# Side-chain changes in a minibinder against RsfS

A tyrosine on a helix of the ribosomal silencing factor RsfS, from Bacillota, offered a binder two kinds of contact: a ring to pack against and a backbone available for hydrogen bonding. A 77-residue minibinder was modelled against the surrounding site. Every structure and binding outcome here was computed, not measured.

Target sequence: MSSYDEAILAAKALSSKKGLDIQIIKIADVSVLADYMVIATGTSSTHVKALADEVEYKLDQAGISVSHIEGYRSNSWILLDYIDVIVNVFDDEARDFYDLERLWQDGESVDLTGIVD

Starting binder: MTAEEFFKKLEKEVKGYELPSILGGKLKILIERAGEATLEEVRKFYEELKRIAEYYISDEEKLKEIERIYEEFMKSQ

The predicted pose of the binder on its target:
Amino acid sequence: MSSYDEAILAAKALSSKKGLDIQIIKIADVSVLADYMVIATGTSSTHVKALADEVEYKLDQAGISVSHIEGYRSNSWILLDYIDVIVNVFDDEARDFYDLERLWQDGESVDLTGIVD
Amino acid sequence: MTAEEFFKKLEKEVKGYELPSILGGKLKILIERAGEATLEEVRKFYEELKRIAEYYISDEEKLKEIERIYEEFMKSQ
Repeated sequence: MSSYDEAILAAKALSSKKGLDIQIIKIADVSVLADYMVIATGTSSTHVKALADEVEYKLDQAGISVSHIEGYRSNSWILLDYIDVIVNVFDDEARDFYDLERLWQDGESVDLTGIVD
Repeated sequence: MTAEEFFKKLEKEVKGYELPSILGGKLKILIERAGEATLEEVRKFYEELKRIAEYYISDEEKLKEIERIYEEFMKSQ
């Protein structure tokens, strides 16, 4: 499965659990850290946790094991590291503070029209 | 200084600043594979770490210490 396909699968998992403002940024040409950054917002700490759990569940079912998980104690930001794909689930405040879209503004936004709602 | 020692020093310096965990996970991988890292790979990673650190860390003395560690590593190569 390509890193693009992994990023899409993660975005679909987030959408299936009503993740908000789901975005994929291709960073392969502007970063050594990964090929894709997947970003979503949860409405509460419980929702952030549920979104991250669903991503892990769906990717695991596809045979893709997470390399590393970082979770801040408040569940305001959970990161799942799939090596070439990094999935970030934020609450609203953390998404604004960390502003990954600006940090990676030179990346290419992936068009999710027709893929996620 | 070895690449492994360098990456471990970087990890220690950024740990208290709640940087995006992207760096934490990648540092662990680099530490595990330090014997395989080329100088060009180390340099590229450092440049990105510096850019991210400058975005989130306002403590200029911390940023200088990070740069000093990198300069020390490169001089030992």

That tyrosine, target Tyr98, met Tyr56 of the binder's third helix, which also lay along target Leu103, Trp104 and the Ser31–Leu33 loop. The binder's first loop reached target Trp77, and its second helix approached target Asp81.

## G25E and Y56N

Once G25E and Y56N were adopted, predicted binding became far looser, with no reliable pose. Asparagine probably could not replace binder Tyr56's ring against target Tyr98 and Leu103, while glutamate in the second helix may have repelled target Asp81. The starting design stayed.

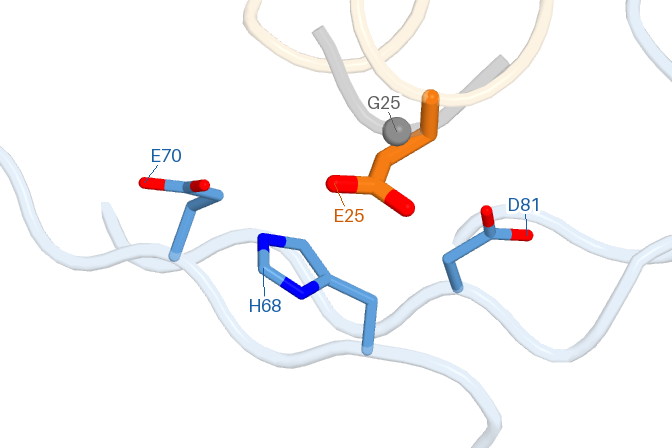
G25E near target His68, Glu70 and Asp81, with the old residue gray, the new orange and the target's residues blue. In every panel, a dashed line is a polar contact in that particular model; the text counts only contacts that most of the models share.

## V14I, E18P and Y55F

Given V14I, E18P and Y55F, the mutant was expected to surpass the starting design in binding. Binder Pro18 traded a backbone hydrogen bond to target Tyr98 for packing against it, and Phe55 touched target Arg102 as well as Leu103. Position 14, in the first helix, still had no lasting contact. All three changes were carried forward, their separate contributions unknown.

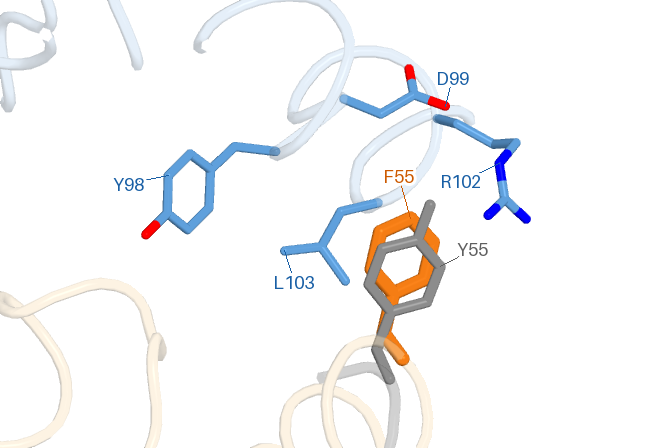
Y55F beside target Tyr98, Arg102 and Leu103.

## I14V, I22V and F55K

Mutant I14V/I22V/F55K behaved in the model as a badly compromised binder, without a dependable pose, and was dropped. Besides reverting position 14, it shortened the loop residue touching target Ile86. The likelier problem was binder Lys55, which put a positive charge where a ring had lain against target Arg102.

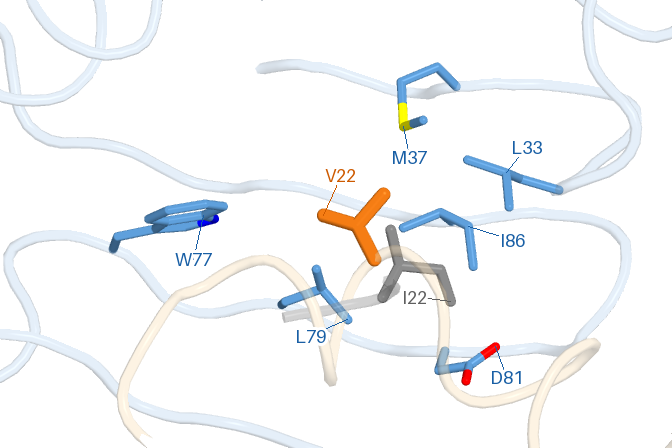
I22V among target Trp77, Leu79 and Ile86.

## S21T and R51P

The S21T/R51P mutant showed greatly reduced predicted binding and could not be placed confidently. Binder Ser21 had rested on target Glu70, and Arg51 had hydrogen-bonded to the backbone of target Leu103. Proline cannot donate that bond and probably distorted the third helix. Neither change was kept.

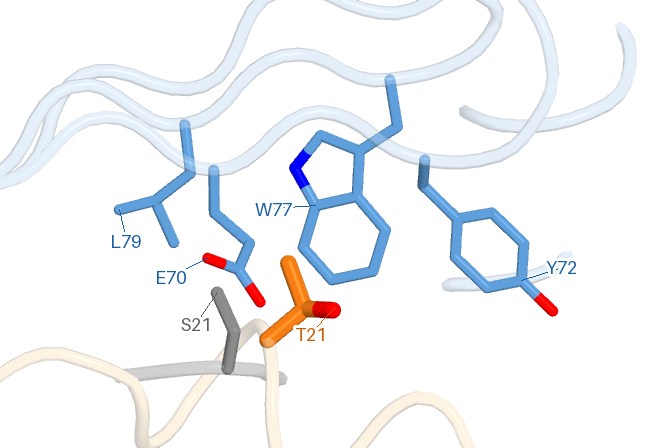
S21T near target Glu70, Tyr72 and Trp77.

## F55K, Y56K and S58D

Put simply, F55K, Y56K and S58D made the modelled binder stick far less tightly, and were discarded. No trustworthy pose emerged. Two lysines replaced the rings covering target Leu103, plausibly costing hydrophobic burial and repelling target Arg102. Binder Ser58, in a loop, had made no regular contact.

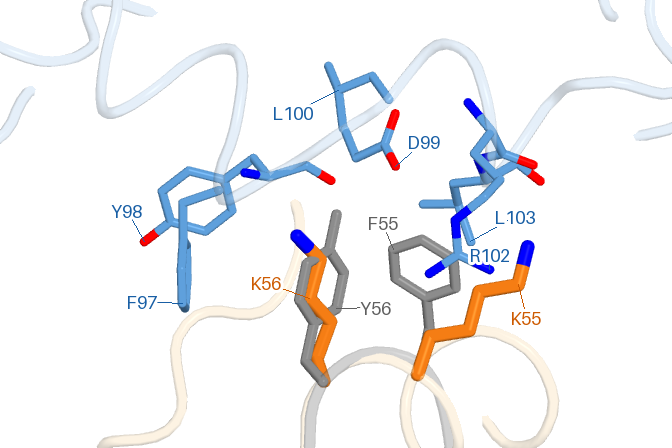
F55K and Y56K laid onto the earlier pose, near target Tyr98, Arg102 and Leu103.

## P18E, P20M and F55Y

P18E, P20M and F55Y were flagged as probably indistinguishable from the best design so far in predicted binding, and were not kept. Binder position 20 lost target Trp77, but its loop neighbours Glu18, Leu19 and Ile22 picked up that ring, perhaps compensating. Binder Tyr55 packed as phenylalanine had, suggesting either ring could serve.

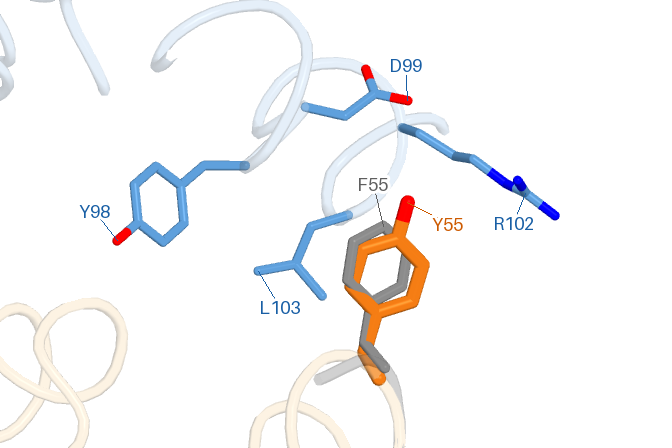
F55Y beside target Arg102 and Leu103.

## I22M and L23F

With I22M and L23F in place, the binder was predicted to bind about as before. In its loop, Met22 exchanged target Ile86 for Trp77, Leu100 and Leu103, while Phe23 newly reached target Leu33. The extra hydrophobic contacts brought no evident gain, so the best design so far stood.

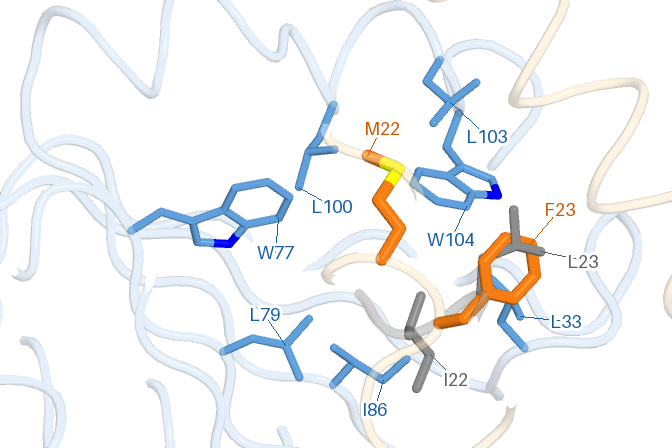
I22M and L23F among target Leu33, Trp77, Leu100 and Leu103.

## I22V, E48K and R51V

Given I22V, E48K and R51V, the mutant was expected to fall far short of the best design so far. It lacked a credible pose and was dropped. Binder Glu48 had hydrogen-bonded to target Ser31, Trp104 and the Val32 backbone, an acceptor role lysine cannot fill. Losing binder Arg51's bond to target Leu103 may have compounded this.

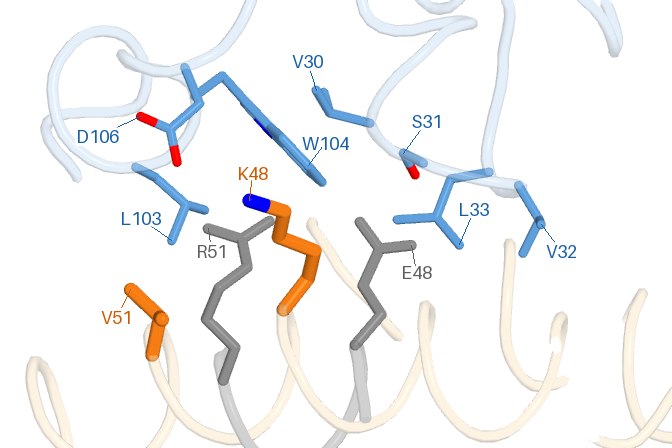
E48K and R51V near target Ser31, Val32, Leu103 and Trp104.

## P20Y, R51V and I52S

Mutant P20Y/R51V/I52S behaved as a much poorer binder in prediction, found no settled placement and was set aside. A small, polar serine replaced binder Ile52 against target Leu103 and Trp104, and Val51 could not form arginine's hydrogen bond. Both plausibly loosened the third helix's hold, although Tyr20 might also have disturbed the loop at target Trp77.

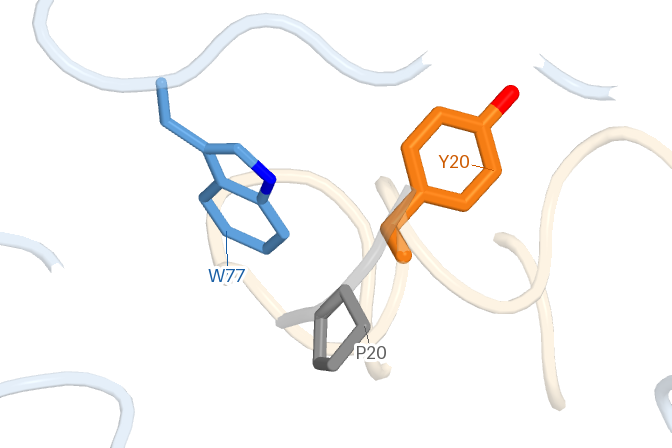
P20Y laid onto the earlier pose, beside target Trp77.

## L19F and Y56E

The L19F/Y56E mutant showed sharply reduced computed binding, with no reliable arrangement, and was discarded. Binder Leu19 had only grazed target Trp77. Suspicion therefore fell mainly on Glu56, a carboxylate poorly suited to the nonpolar surface of target Tyr98 and Leu103.

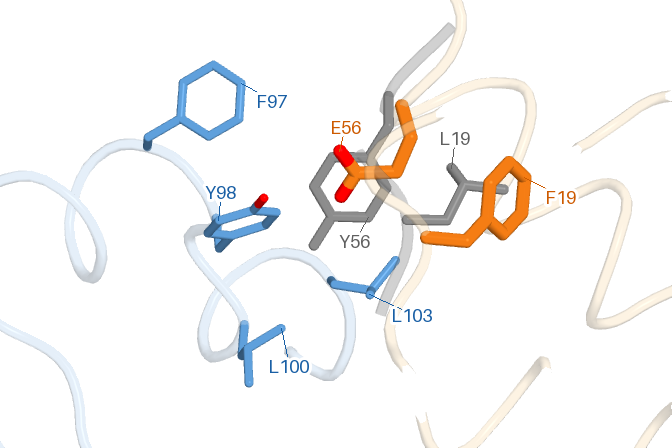
Y56E and L19F laid onto the earlier pose, with target Tyr98, Leu100 and Leu103.

## P18I, I22V and K26R

In short, P18I, I22V and K26R made the modelled binder stick more tightly. In the second helix, Lys26 had bonded to the backbone of target Leu33 and Ile83. Arg26 instead bonded to that of target Val32, packed more widely and formed salt bridges with target Asp35 and Asp84.

Arginine's broad guanidinium group can engage several partners at once, making it a plausible contributor, though it was not tested alone. Binder positions 18 and 22 lost their packing, while Gly25 gained a backbone bond to target Asp81 and Ile29 met target Ile83. All three changes were carried forward.

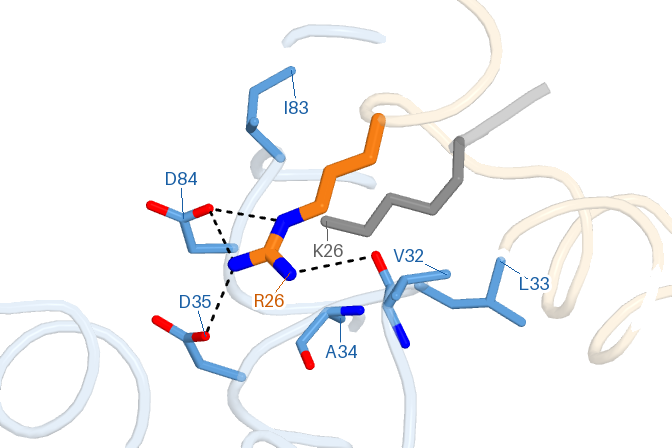
K26R near target Val32, Asp35 and Asp84, with the old binder laid onto the new pose.

## V22Y, R26K and Y56V

V22Y, R26K and Y56V were flagged as probably far looser in predicted binding, and were dropped. The mutant had no convincing pose. It gave up both the arginine bridging target Asp35 and Asp84 and the tyrosine bonded to target Tyr98, while adding bulk to the binder's loop. Any of these could have contributed.

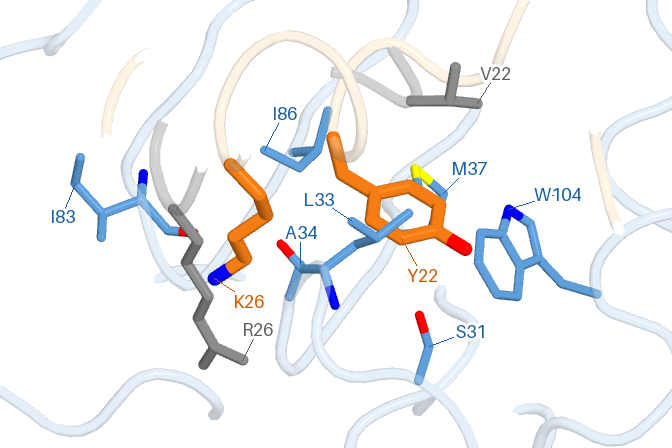
R26K and V22Y laid onto the earlier pose, near target Leu33, Ile83 and Ile86.

## V22M and L23F

Once V22M and L23F were adopted, the binder was predicted to bind more tightly, and both were kept. The contacts did not explain why: binder Met22 only brushed target Leu33, as valine had, and Phe23 scarcely reached target Asp81. The same residues had been neutral earlier, suggesting that their value depended on the surrounding sequence.

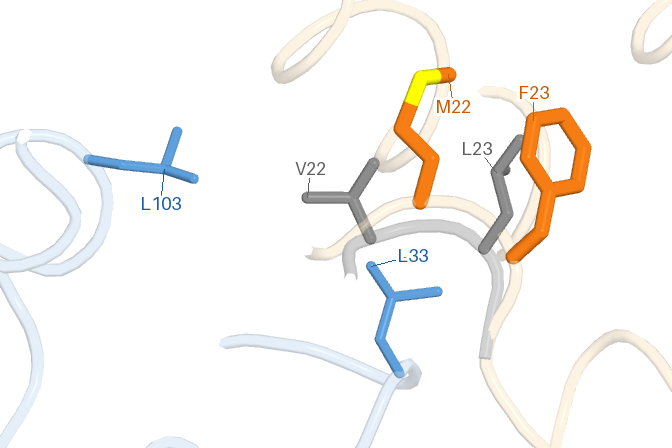
V22M and L23F with target Leu33 and Leu103.

## L19P and L49Y

Given L19P and L49Y, the mutant was expected to outdo the best design so far. Binder Pro19 lay against target Tyr72 and Trp77, where leucine had made no lasting contact, and Met22 also gained that tryptophan. Proline packs well on aromatic faces and may have stiffened the loop. Binder Tyr49 stayed off the target, though an indirect effect remained possible. Both changes were carried forward.

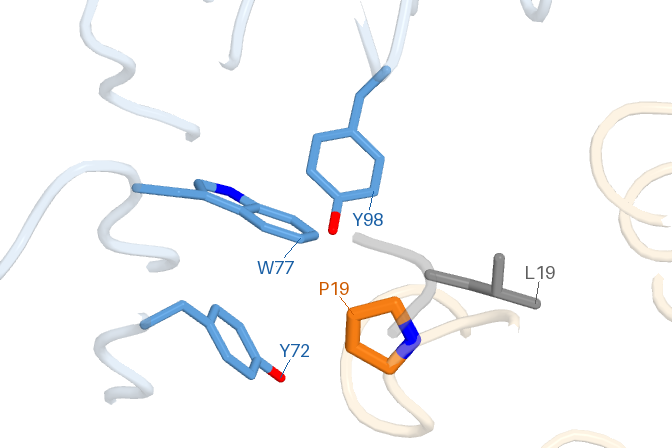
L19P beside target Tyr72, Trp77 and Tyr98.

## P19L, M22V and R26K

Mutant P19L/M22V/R26K behaved as a far weaker binder in the model and was not kept. Binder Lys26 retained only packing on target Leu33, losing the salt bridges and backbone bond, so positive charge alone seemed insufficient. Binder Leu19 also left target Tyr72 and Trp77 for Tyr98, while Val22 kept methionine's partners.

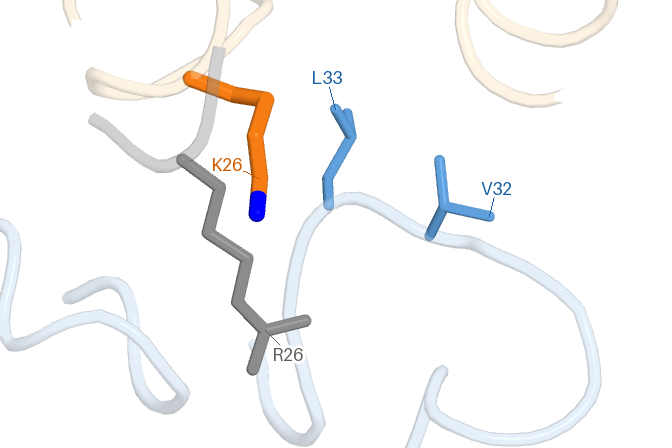
R26K near target Val32 and Leu33, with the old binder laid onto the new pose.

## G25M, R26V and F55Y

The G25M/R26V/F55Y mutant showed greatly reduced predicted binding, gave no secure pose and was discarded. Valine could not reproduce binder Arg26's salt bridges, and methionine may have crowded the close approach of Gly25 to target Asp81. Binder Tyr55, tolerated earlier, was a less likely cause.

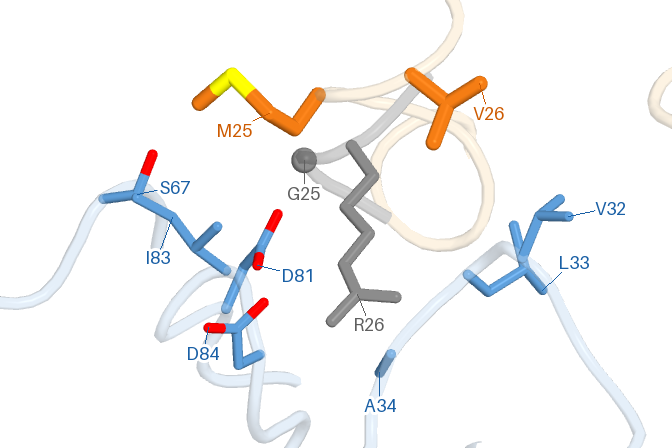
G25M and R26V near target Leu33, Asp81 and Asp84.

## F45L and E48D

Put simply, F45L and E48D made the modelled binder stick far less tightly, and neither was kept. In the third helix, Leu45 held target Val32 but lost Leu33, whereas Asp48 still hydrogen-bonded to target Ser31. Shorter side chains may have fitted this target loop less well, but the contacts hardly explained so large a drop.

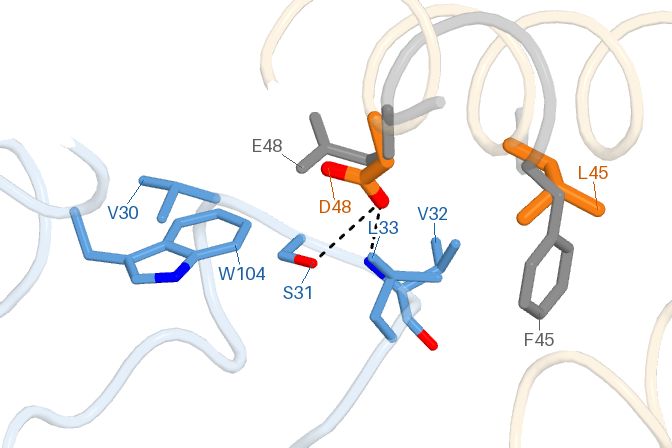
F45L and E48D beside target Ser31, Val32 and Leu33.

## The final design and what RsfS wants

The overall best was the L19P/L49Y mutant, with a confidently modelled interface and far better predicted binding than the start. It carried V14I, E18I, L19P, I22M, L23F, K26R, L49Y and Y55F.

Final binder: MTAEEFFKKLEKEIKGYIPPSMFGGRLKILIERAGEATLEEVRKFYEEYKRIAEFYISDEEKLKEIERIYEEFMKSQ

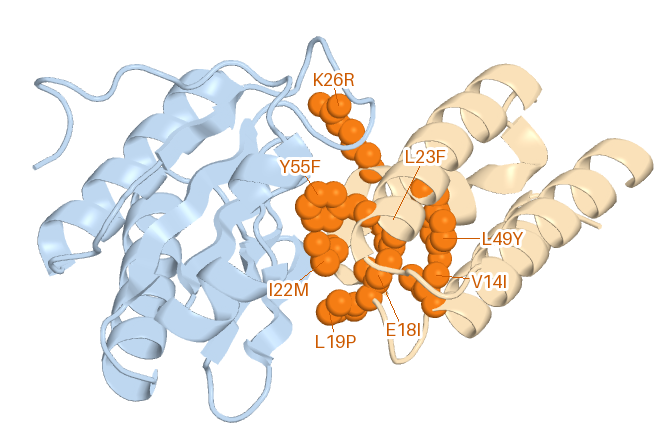
The final complex, with the target pale blue, the binder pale orange and side chains differing from the start as orange spheres.

At the target's acidic loops, the predictions favored binder Arg26 for Asp35 and Asp84, with glycine at 25 beside target Asp81. Over target Tyr98 and Leu103, they favored binder Tyr56, an aromatic ring at 55, hydrophobic Ile52 and a hydrogen bond from Arg51. Binder Phe45 and Glu48 suited the target's Ser31–Leu33 loop, while Pro19 and Met22 suited the aromatic patch around target Trp77.

The predictions disfavored mutants that put charges at binder positions 55 or 56, removed the ring at 56, replaced either arginine, or shortened or charge-reversed Glu48. Because every mutant combined changes, these single-position preferences remained inferences.